# Side-chain changes in a minibinder against ureidoglycolate lyase

An isoleucine on a strand of ureidoglycolate lyase from Pseudomonadota marked the target site, a hydrophobic patch bordered by loops. A 74-residue minibinder covered it with two helices.

Target sequence: MIKLKIETLTTAAFSEFGDVIETQGRDHFMINNGSTQRFHRLAEVDVLGESAKAIISIFRAKQLPMPLRVMMLERHPLGSQAFIPLKGHPFLIIVAPKGEDIHPQEIRAFISNGQQGVNYHTGTWHHPILTAVAEDDFLVVDRAGEGNNCDEHFFSDEITIILDPSE

Starting binder: MARSRAEQYRAFIRLLLRLAKEELRDGDGTDRAARLLAAARRLQRGSPGPFPEVEELMAEVRRRARRARRRRRR

In silico complex, binder last:
Amino acid sequence: MIKLKIETLTTAAFSEFGDVIETQGRDHFMINNGSTQRFHRLAEVDVLGESAKAIISIFRAKQLPMPLRVMMLERHPLGSQAFIPLKGHPFLIIVAPKGEDIHPQEIRAFISNGQQGVNYHTGTWHHPILTAVAEDDFLVVDRAGEGNNCDEHFFSDEITIILDPSE
Amino acid sequence: MARSRAEQYRAFIRLLLRLAKEELRDGDGTDRAARLLAAARRLQRGSPGPFPEVEELMAEVRRRARRARRRRRR
């Protein structure tokens, strides 16, 4: 049995998996005659394939029951995927390093403080949205195009991975 | 096995409180603690019952911020 330790989300801790989209502690410069702070290039959108496009969506997610047994992770091999909370609520993140296999001991869990989005780098294994409220909305920037852009990895019944905010 | 919705709100609030305390132990974590506590306060609007420790830790964070400003003298 693996019980995931939930960590505070920081750019440094998340750097293997993706980018943290936030303004606290981040560099910026002034534009528009000083009326606007620009927190430049917090993430880059990756879009692979000749005719592929970056698209913008809103995902409306329902809260999953907890404790959660982590049954699967997914990855997008042809593009990055950004999730920006629209309502300012915290949410949980489960990720694993890129690669063909997932080693359960390398799975990490984080909590966003609600003022932080994430951009999963192309190929980063991650769990679908895990909300702290009953229903929550996320701005999503990802790829539309040809080819398979969703790989799923289901853990065997012999492997038990638990996410529990009360742990 | 599954918690009620109210119990899940409370579990998240307690998690955020625990992480805020860990950040405050590290000395440099006051700003991260502030954000975690703000998130906990935001969740309280959806959960019945008070969490006095959220306000207590917010007060501690404010005290540390005031001390840090005073130390930045010439």
């Amino acid at each position: 049995m693996i019980k995931l330790k939930i960590e505070t989300l920081t750019t440094a801790a998340f750097s293997e998996f993706g980018d943290v989209i936030e303004t606290q502690g981040r560099d910026h410069f002034m534009i528009n005659n000083g009326s606007t702070q620009r927190f430049h290039r917090l993430a880059e959108v990756d879009v692979l394939g000749e005719s592929a496009k970056a698209i913008i969506s809103i995902f409306r997610a329902k809260q999953l029951p907890m404790p959660l047994r982590v049954m699967m992770l997914e990855r997008h091999p042809l593009g990055s995927q950004a999730f920006i909370p629209l309502k300012g609520h915290p949410f949980l993140i489960i990720v694993a390093p890129k690669g063909e296999d997932i080693h359960p001991q390398e799975i990490r869990a984080f909590i966003s403080n609600g003022q932080q989005g994430v951009n999963y780098h192309t190929g980063t294994w991650h769990h679908p949205i895990l909300t702290a409220v009953a229903e929550d909305d996320f701005l999503v920037v990802d790829r539309a195009g040809e080819g398979n852009n969703c790989d799923e990895h289901f853990f065997s019944d012999e492997i038990t991975i638990i996410l529990d905010p009360s742990e | 096995m599954a918690r009620s919705r109210a119990e899940q709100y409370r579990a998240f609030i307690r998690l955020l409180l625990r992480l805020a305390k860990e950040e405050l132990r590290d000395g440099d974590g006051t700003d991260r603690a502030a954000r975690l506590l703000a998130a906990a306060r935001r969740l309280q609007r959806g959960s019945p019952g008070p969490f006095p420790e959220v306000e207590e830790l917010m007060a501690e964070v404010r005290r540390r911020a005031r001390r840090a400003r005073r130390r930045r003298r010439r």

All structures were computed, and each outcome reflected a model's assessment of the predicted interface rather than a measurement. Each round changed the best design so far, called the parent. Residues belong to the binder unless marked as the target's.

## Round 1

Asparagine went in place of Gln8, glycine in place of Arg35 and alanine in place of Gly46. Gln8 had hydrogen-bonded to target Gln63 and Met66, and Arg35 to target Gln24; Gly46 had no steady partner. Computed binding was flat against the parent. Both shortened residues lost their hydrogen bonds, which therefore seemed dispensable.

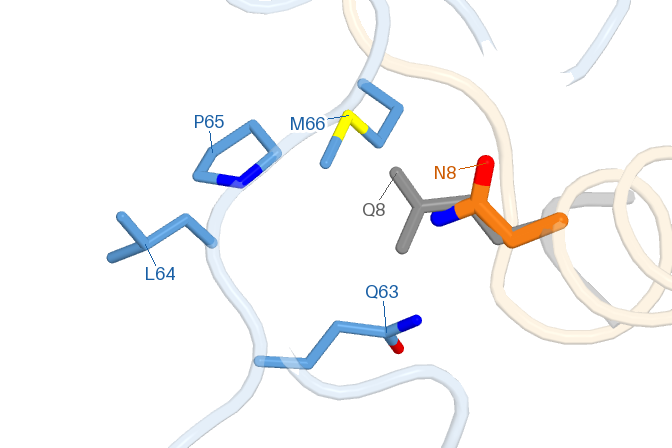
Asparagine (orange) in place of Gln8 (gray), with target Gln63 and Met66 (blue). The close-ups each come from a single predicted structure, whose polar contacts are dashed; the discussion ignores those that don't recur across predictions.

## Round 2

This variant carried phenylalanine in place of both Ala11 and Leu16, and leucine in place of Arg35. The originals had touched target Pro165, Ile111 and Gln24, respectively. The combination was predicted to reduce affinity. Phe16 reached target Pro90, but Phe11 left target Pro165 and hydrogen bonds to target Met66 disappeared, suggesting that added bulk displaced helix 1.

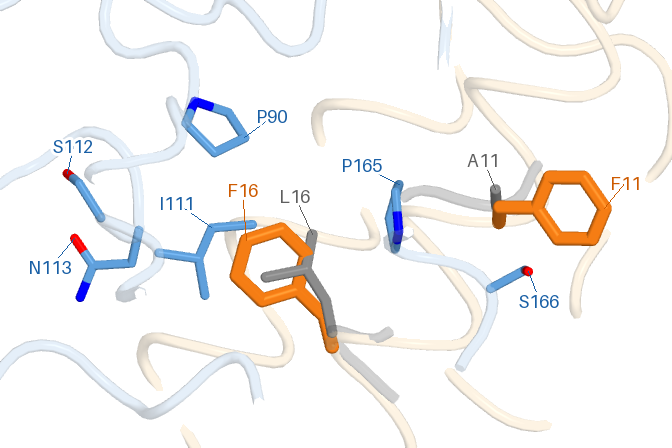
Phenylalanine in place of Leu16 and Ala11, with target Ile111 and Ser166.

## Round 3

Helix 1 received lysine in place of Tyr9, tyrosine in place of Phe12 and glutamate in place of Arg18. Tyr9 had contacted target Val133, Phe12 the patch around target Leu92, and Arg18 the target's Glu167 backbone. Modelled binding shifted sharply for the worse. The binder could not be placed reliably; burying a hydroxyl in the hydrophobic patch was one possible cause.

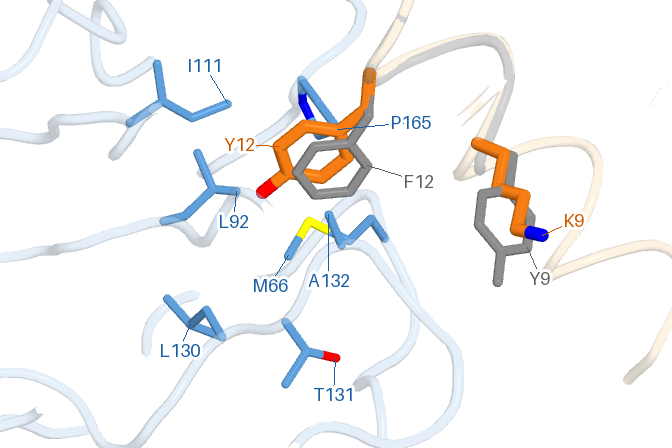
Tyrosine in place of Phe12 and lysine in place of Tyr9, overlaid on the parent's pose near target Leu92 and Ala132.

## Round 4

The changes were arginine in place of Ala2, glutamate in place of Arg3 and glycine in place of Ala39. Ala2 had grazed target Pro65, Arg3 had formed a salt bridge with target Asp164, and Ala39 had rested on target Pro90. Computed binding matched the parent's. The bridge vanished, but Leu16 reached target Pro90, perhaps compensating.

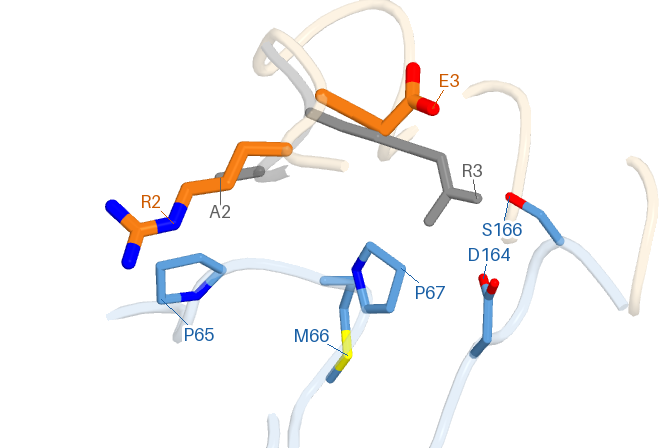
Glutamate in place of Arg3 and arginine in place of Ala2, with target Met66 and Asp164.

## Round 5

Asparagine in place of Gln8 accompanied glycine in place of both Arg35 and Ala39. The originals had contacted target Gln63, Gln24 and Pro90, respectively. The set was predicted to enhance affinity, and the variant became the parent. The new residues only skimmed the target, while Leu16 gained target Pro90 and Asp31 settled against target Gln24. Smaller residues possibly let the helices seat better, though no single change could be credited.

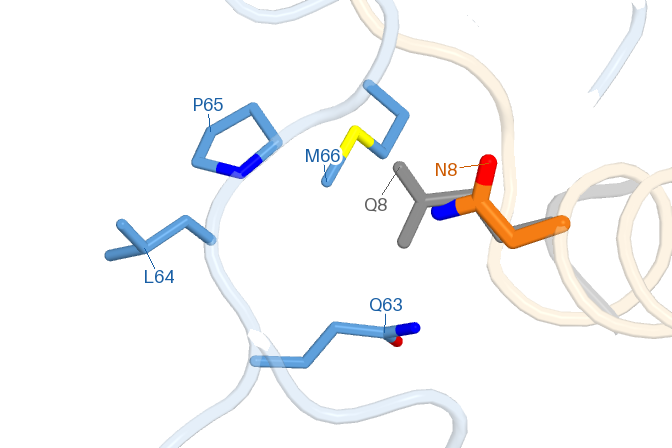
Asparagine in place of Gln8, with target Gln63 and Met66.

## Round 6

Valine went in place of Ala2, leucine in place of Arg3 and alanine in place of Gly39. Only Arg3, paired with target Asp164, had made firm contact. The changes left predicted binding where it was. Val2, Leu3 and Ala39 met target Pro65, Met66 and Pro90, respectively, so nonpolar packing may have offset the lost salt bridge.

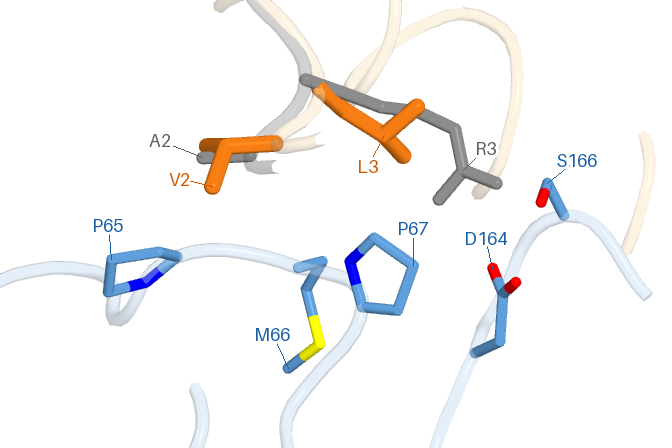
Leucine in place of Arg3 and valine in place of Ala2, with target Pro65 and Met66.

## Round 7

This round put tyrosine in place of Arg3, leucine in place of Gly39 and glutamine in place of Arg42. Arg3 had paired with target Asp164, Gly39 had grazed target Pro90, and Arg42 had hydrogen-bonded to the target's Lys87 backbone. Computed binding fell far below the parent's. Tyr3 stayed engaged, but Gln42 lost the backbone bond and Leu16 left target Pro90 and Ile111. Leu39 may have wedged the surfaces apart.

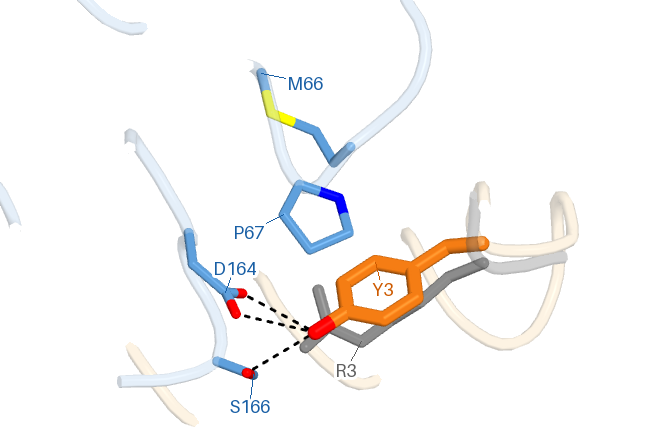
Tyrosine in place of Arg3, with target Met66 and Asp164.

## Round 8

The variant had glutamate in place of Arg5, alanine in place of Gly39 and serine in place of Gln44. Arg5 had touched target Ala134; the others had little or no contact. It was affinity-neutral in the model. Glu5 largely withdrew and Ala39 met target Pro90 and Asn113, apparently an exchange of minor contacts.

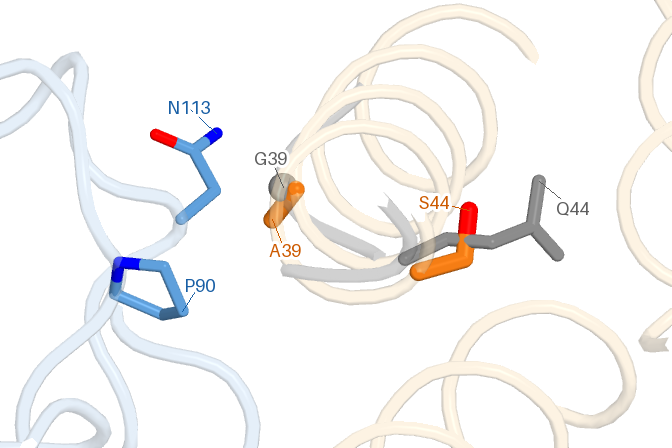
Alanine in place of Gly39 and serine in place of Gln44, with target Pro90 and Asn113.

## Round 9

Alanine went in place of Arg3, isoleucine in place of Leu19 and tyrosine in place of Glu23. Arg3 had held target Met66 and Asp164, Leu19 had brushed target Ile6, and Glu23 had hydrogen-bonded to target Thr8. Predicted binding shifted unfavorably. Tyr23 kept that bond, but Ala3 disengaged and Tyr9 left target Val133, suggesting a loosened N-terminal end.

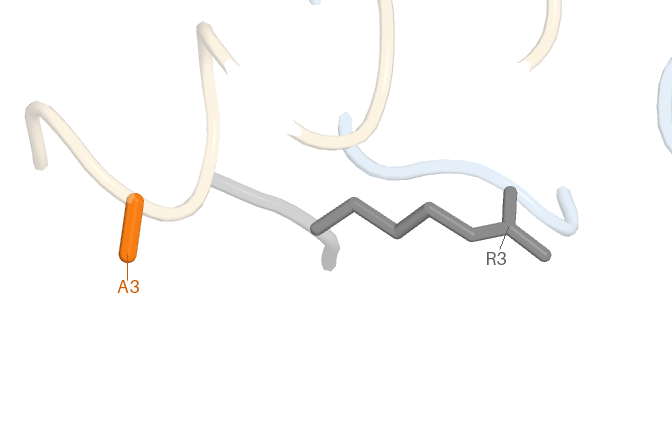
Alanine in place of Arg3, with the parent overlaid on the new pose.

## Round 10

The changes were glutamate in place of Arg3, methionine in place of Arg5 and tyrosine in place of Leu15. The originals had contacted target Asp164, Ala134 and Ile111, respectively. Against the parent, the computed effect on binding was negative. Glu3 lost the salt bridge, Met5 moved to target Gln63, and Tyr15 left target Ile111. Since Glu3 had been tolerated earlier, Tyr15 seemed a likelier cause.

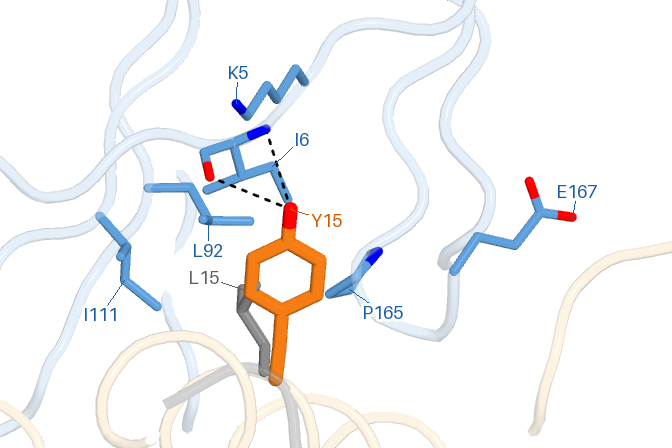
Tyrosine in place of Leu15, with target Ile6, Ile111 and Pro165.

## Round 11

This variant carried lysine in place of Arg3, alanine in place of Asp31 and phenylalanine in place of Leu36. The originals had engaged target Asp164, Gln24 and Thr8, respectively. It was predicted to reduce affinity greatly. All kept those partners, although Ala31 lacked the hydrogen bond. The contacts did not explain so large a loss.

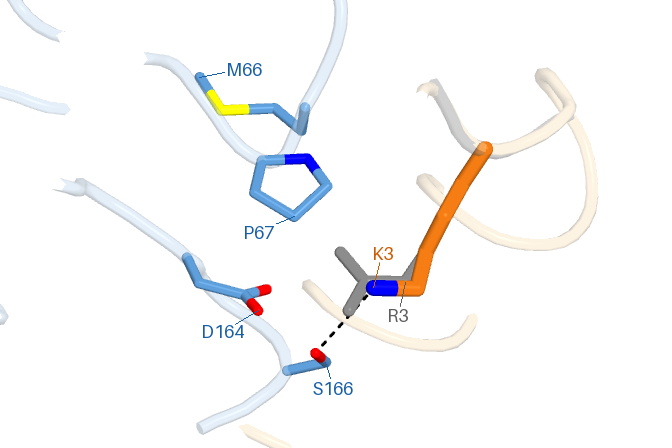
Lysine in place of Arg3, with target Asp164 and Ser166.

## Round 12

Glutamate went in place of Arg45 and alanine in place of Gly46 on helix 2, with glutamine in place of the terminal Arg74. None had steadily touched the target. Modelled binding shifted favorably, and this variant became the parent. Ala46 merely grazed target His89 and Val133, so contacts offered little explanation. A steadier helix or less excess positive charge may have helped.

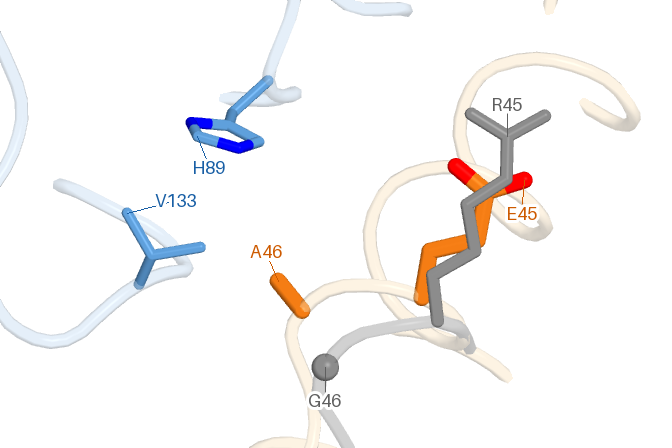
Alanine in place of Gly46 and glutamate in place of Arg45, with target His89 and Val133.

## Round 13

This round put glutamate in place of Ser4, glycine in place of Asp28 and aspartate in place of Gly29, all positions without lasting target contact. Computed binding fell below the parent's. The new residues also stayed clear, but Arg3 lost target Met66, Pro67 and Asp164. Neighboring Glu4 may have diverted it.

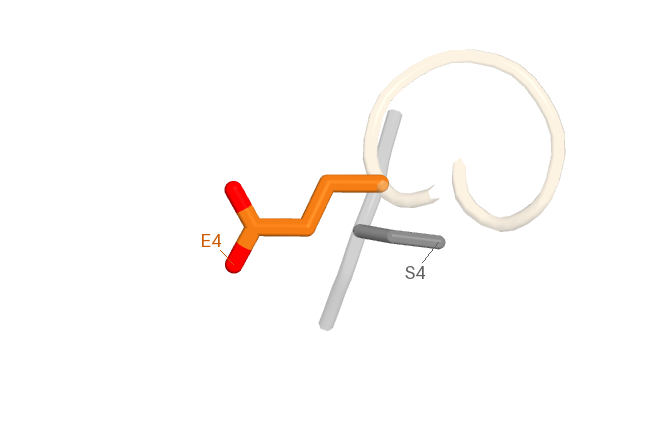
Glutamate in place of Ser4.

## Round 14

Helix 1 received lysine in place of Ala11, alanine in place of Leu15 and aspartate in place of Glu23. The originals had touched target Pro165, Ile111 and Thr8, respectively. The set was affinity-reducing in the model. Lys11 took target Asp164 from Arg3, Ala15 lost target Ile6 and Ile111, and Asp23 scarcely reached target Thr8. The shorter side chains probably left gaps.

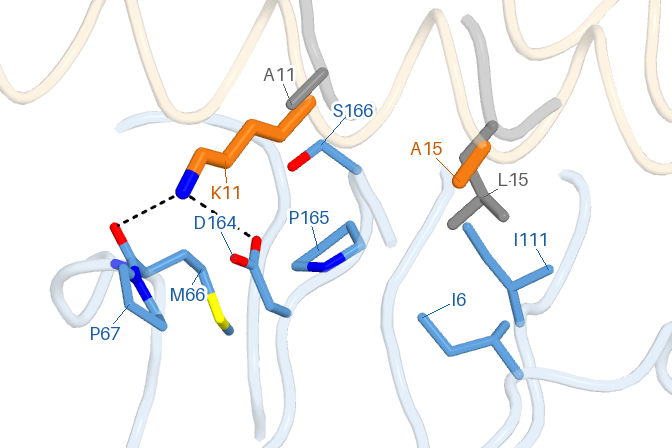
Lysine in place of Ala11 and alanine in place of Leu15, with target Ile111, Asp164 and Pro165.

## Round 15

Phenylalanine went in place of Tyr9, leucine in place of Ala11 and tryptophan in place of Leu15. The originals had rested on target Val133, Pro165 and Ile111, respectively. Predicted binding shifted for the worse. Phe9 and Leu11 kept their partners, while Trp15 traded target Ile111 for target Leu92, perhaps fitting the patch less well.

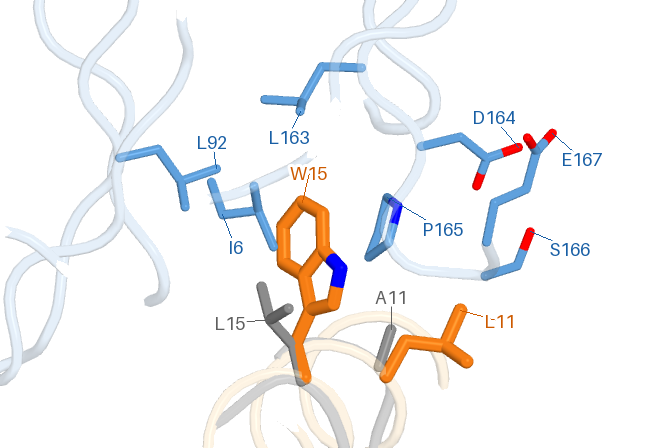
Tryptophan in place of Leu15 and leucine in place of Ala11, with target Ile6, Leu92 and Pro165.

## Round 16

The changes were lysine in place of Arg18, asparagine in place of Leu19 and histidine in place of Leu43. Arg18 had bonded to target Glu167, Leu19 had skimmed target Ile6, and Leu43 had covered target Pro90 and Ala132. Computed binding was far weaker than the parent's. Lys18 and His43 kept those contacts and Asn19 added hydrogen bonds, but burying polar groups plausibly cost more than the bonds repaid.

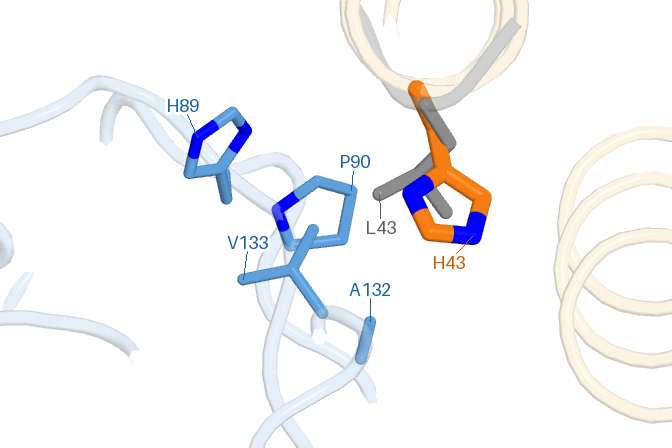
Histidine in place of Leu43, with target Pro90 and Ala132.

## Round 17

Aspartate went in place of both Phe12 and Gly39, and asparagine in place of Leu19. Phe12 had lain against target Leu92, Ala132 and Pro165; the others had made glancing contact. Predicted affinity dropped steeply. No dependable binding arrangement emerged, probably because charged groups were poorly suited to the hydrophobic patch.

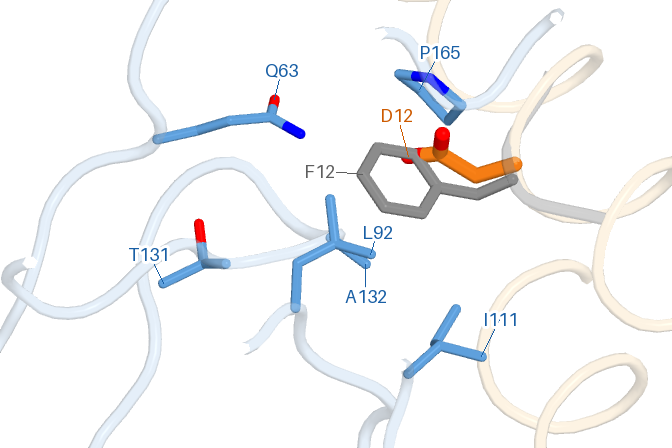
Aspartate in place of Phe12, overlaid on the parent's pose near target Leu92, Ala132 and Pro165.

## What the predictions favored

The best design came from round 12. It carried Asn8, Gly35, Gly39, Glu45, Ala46 and Gln74, had a confidently modelled interface, and was predicted to bind better than the start.

Final binder: MARSRAENYRAFIRLLLRLAKEELRDGDGTDRAAGLLAGARRLQEASPGPFPEVEELMAEVRRRARRARRRRRQ

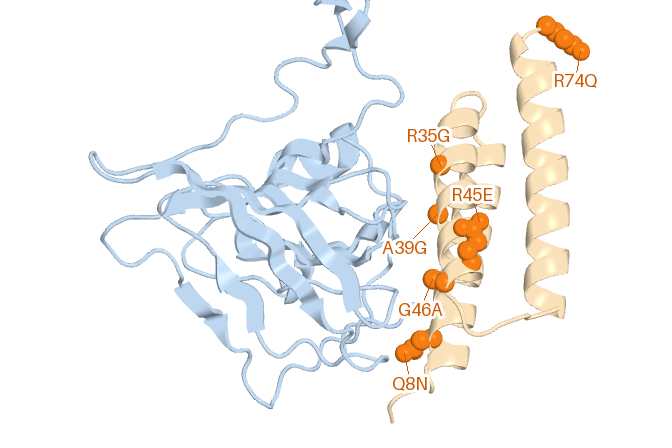
The final complex, with the target pale blue, the binder pale orange and side chains differing from the start as orange spheres.

The predictions favored a nonpolar center: Phe12 against target Leu92, Ala132 and Pro165, Leu15 and Leu16 over target Ile111, and Leu43 on target Pro90. Small residues suited positions 11, 35 and 39. At the rim, Arg18 and Arg42 donated hydrogen bonds to the target backbone, and Glu23 reached target Thr8. Arg3 paired with target Asp164, although some variants lost that bridge without penalty.

Disfavored variants put polar groups at positions 12, 19 or 43, resized Leu15, or added bulk at 11, 16, 36 or 39. Because the changes came in groups, these preferences remained inferences. Both predicted gains kept the central hydrophobic residues and adjusted others outside that center.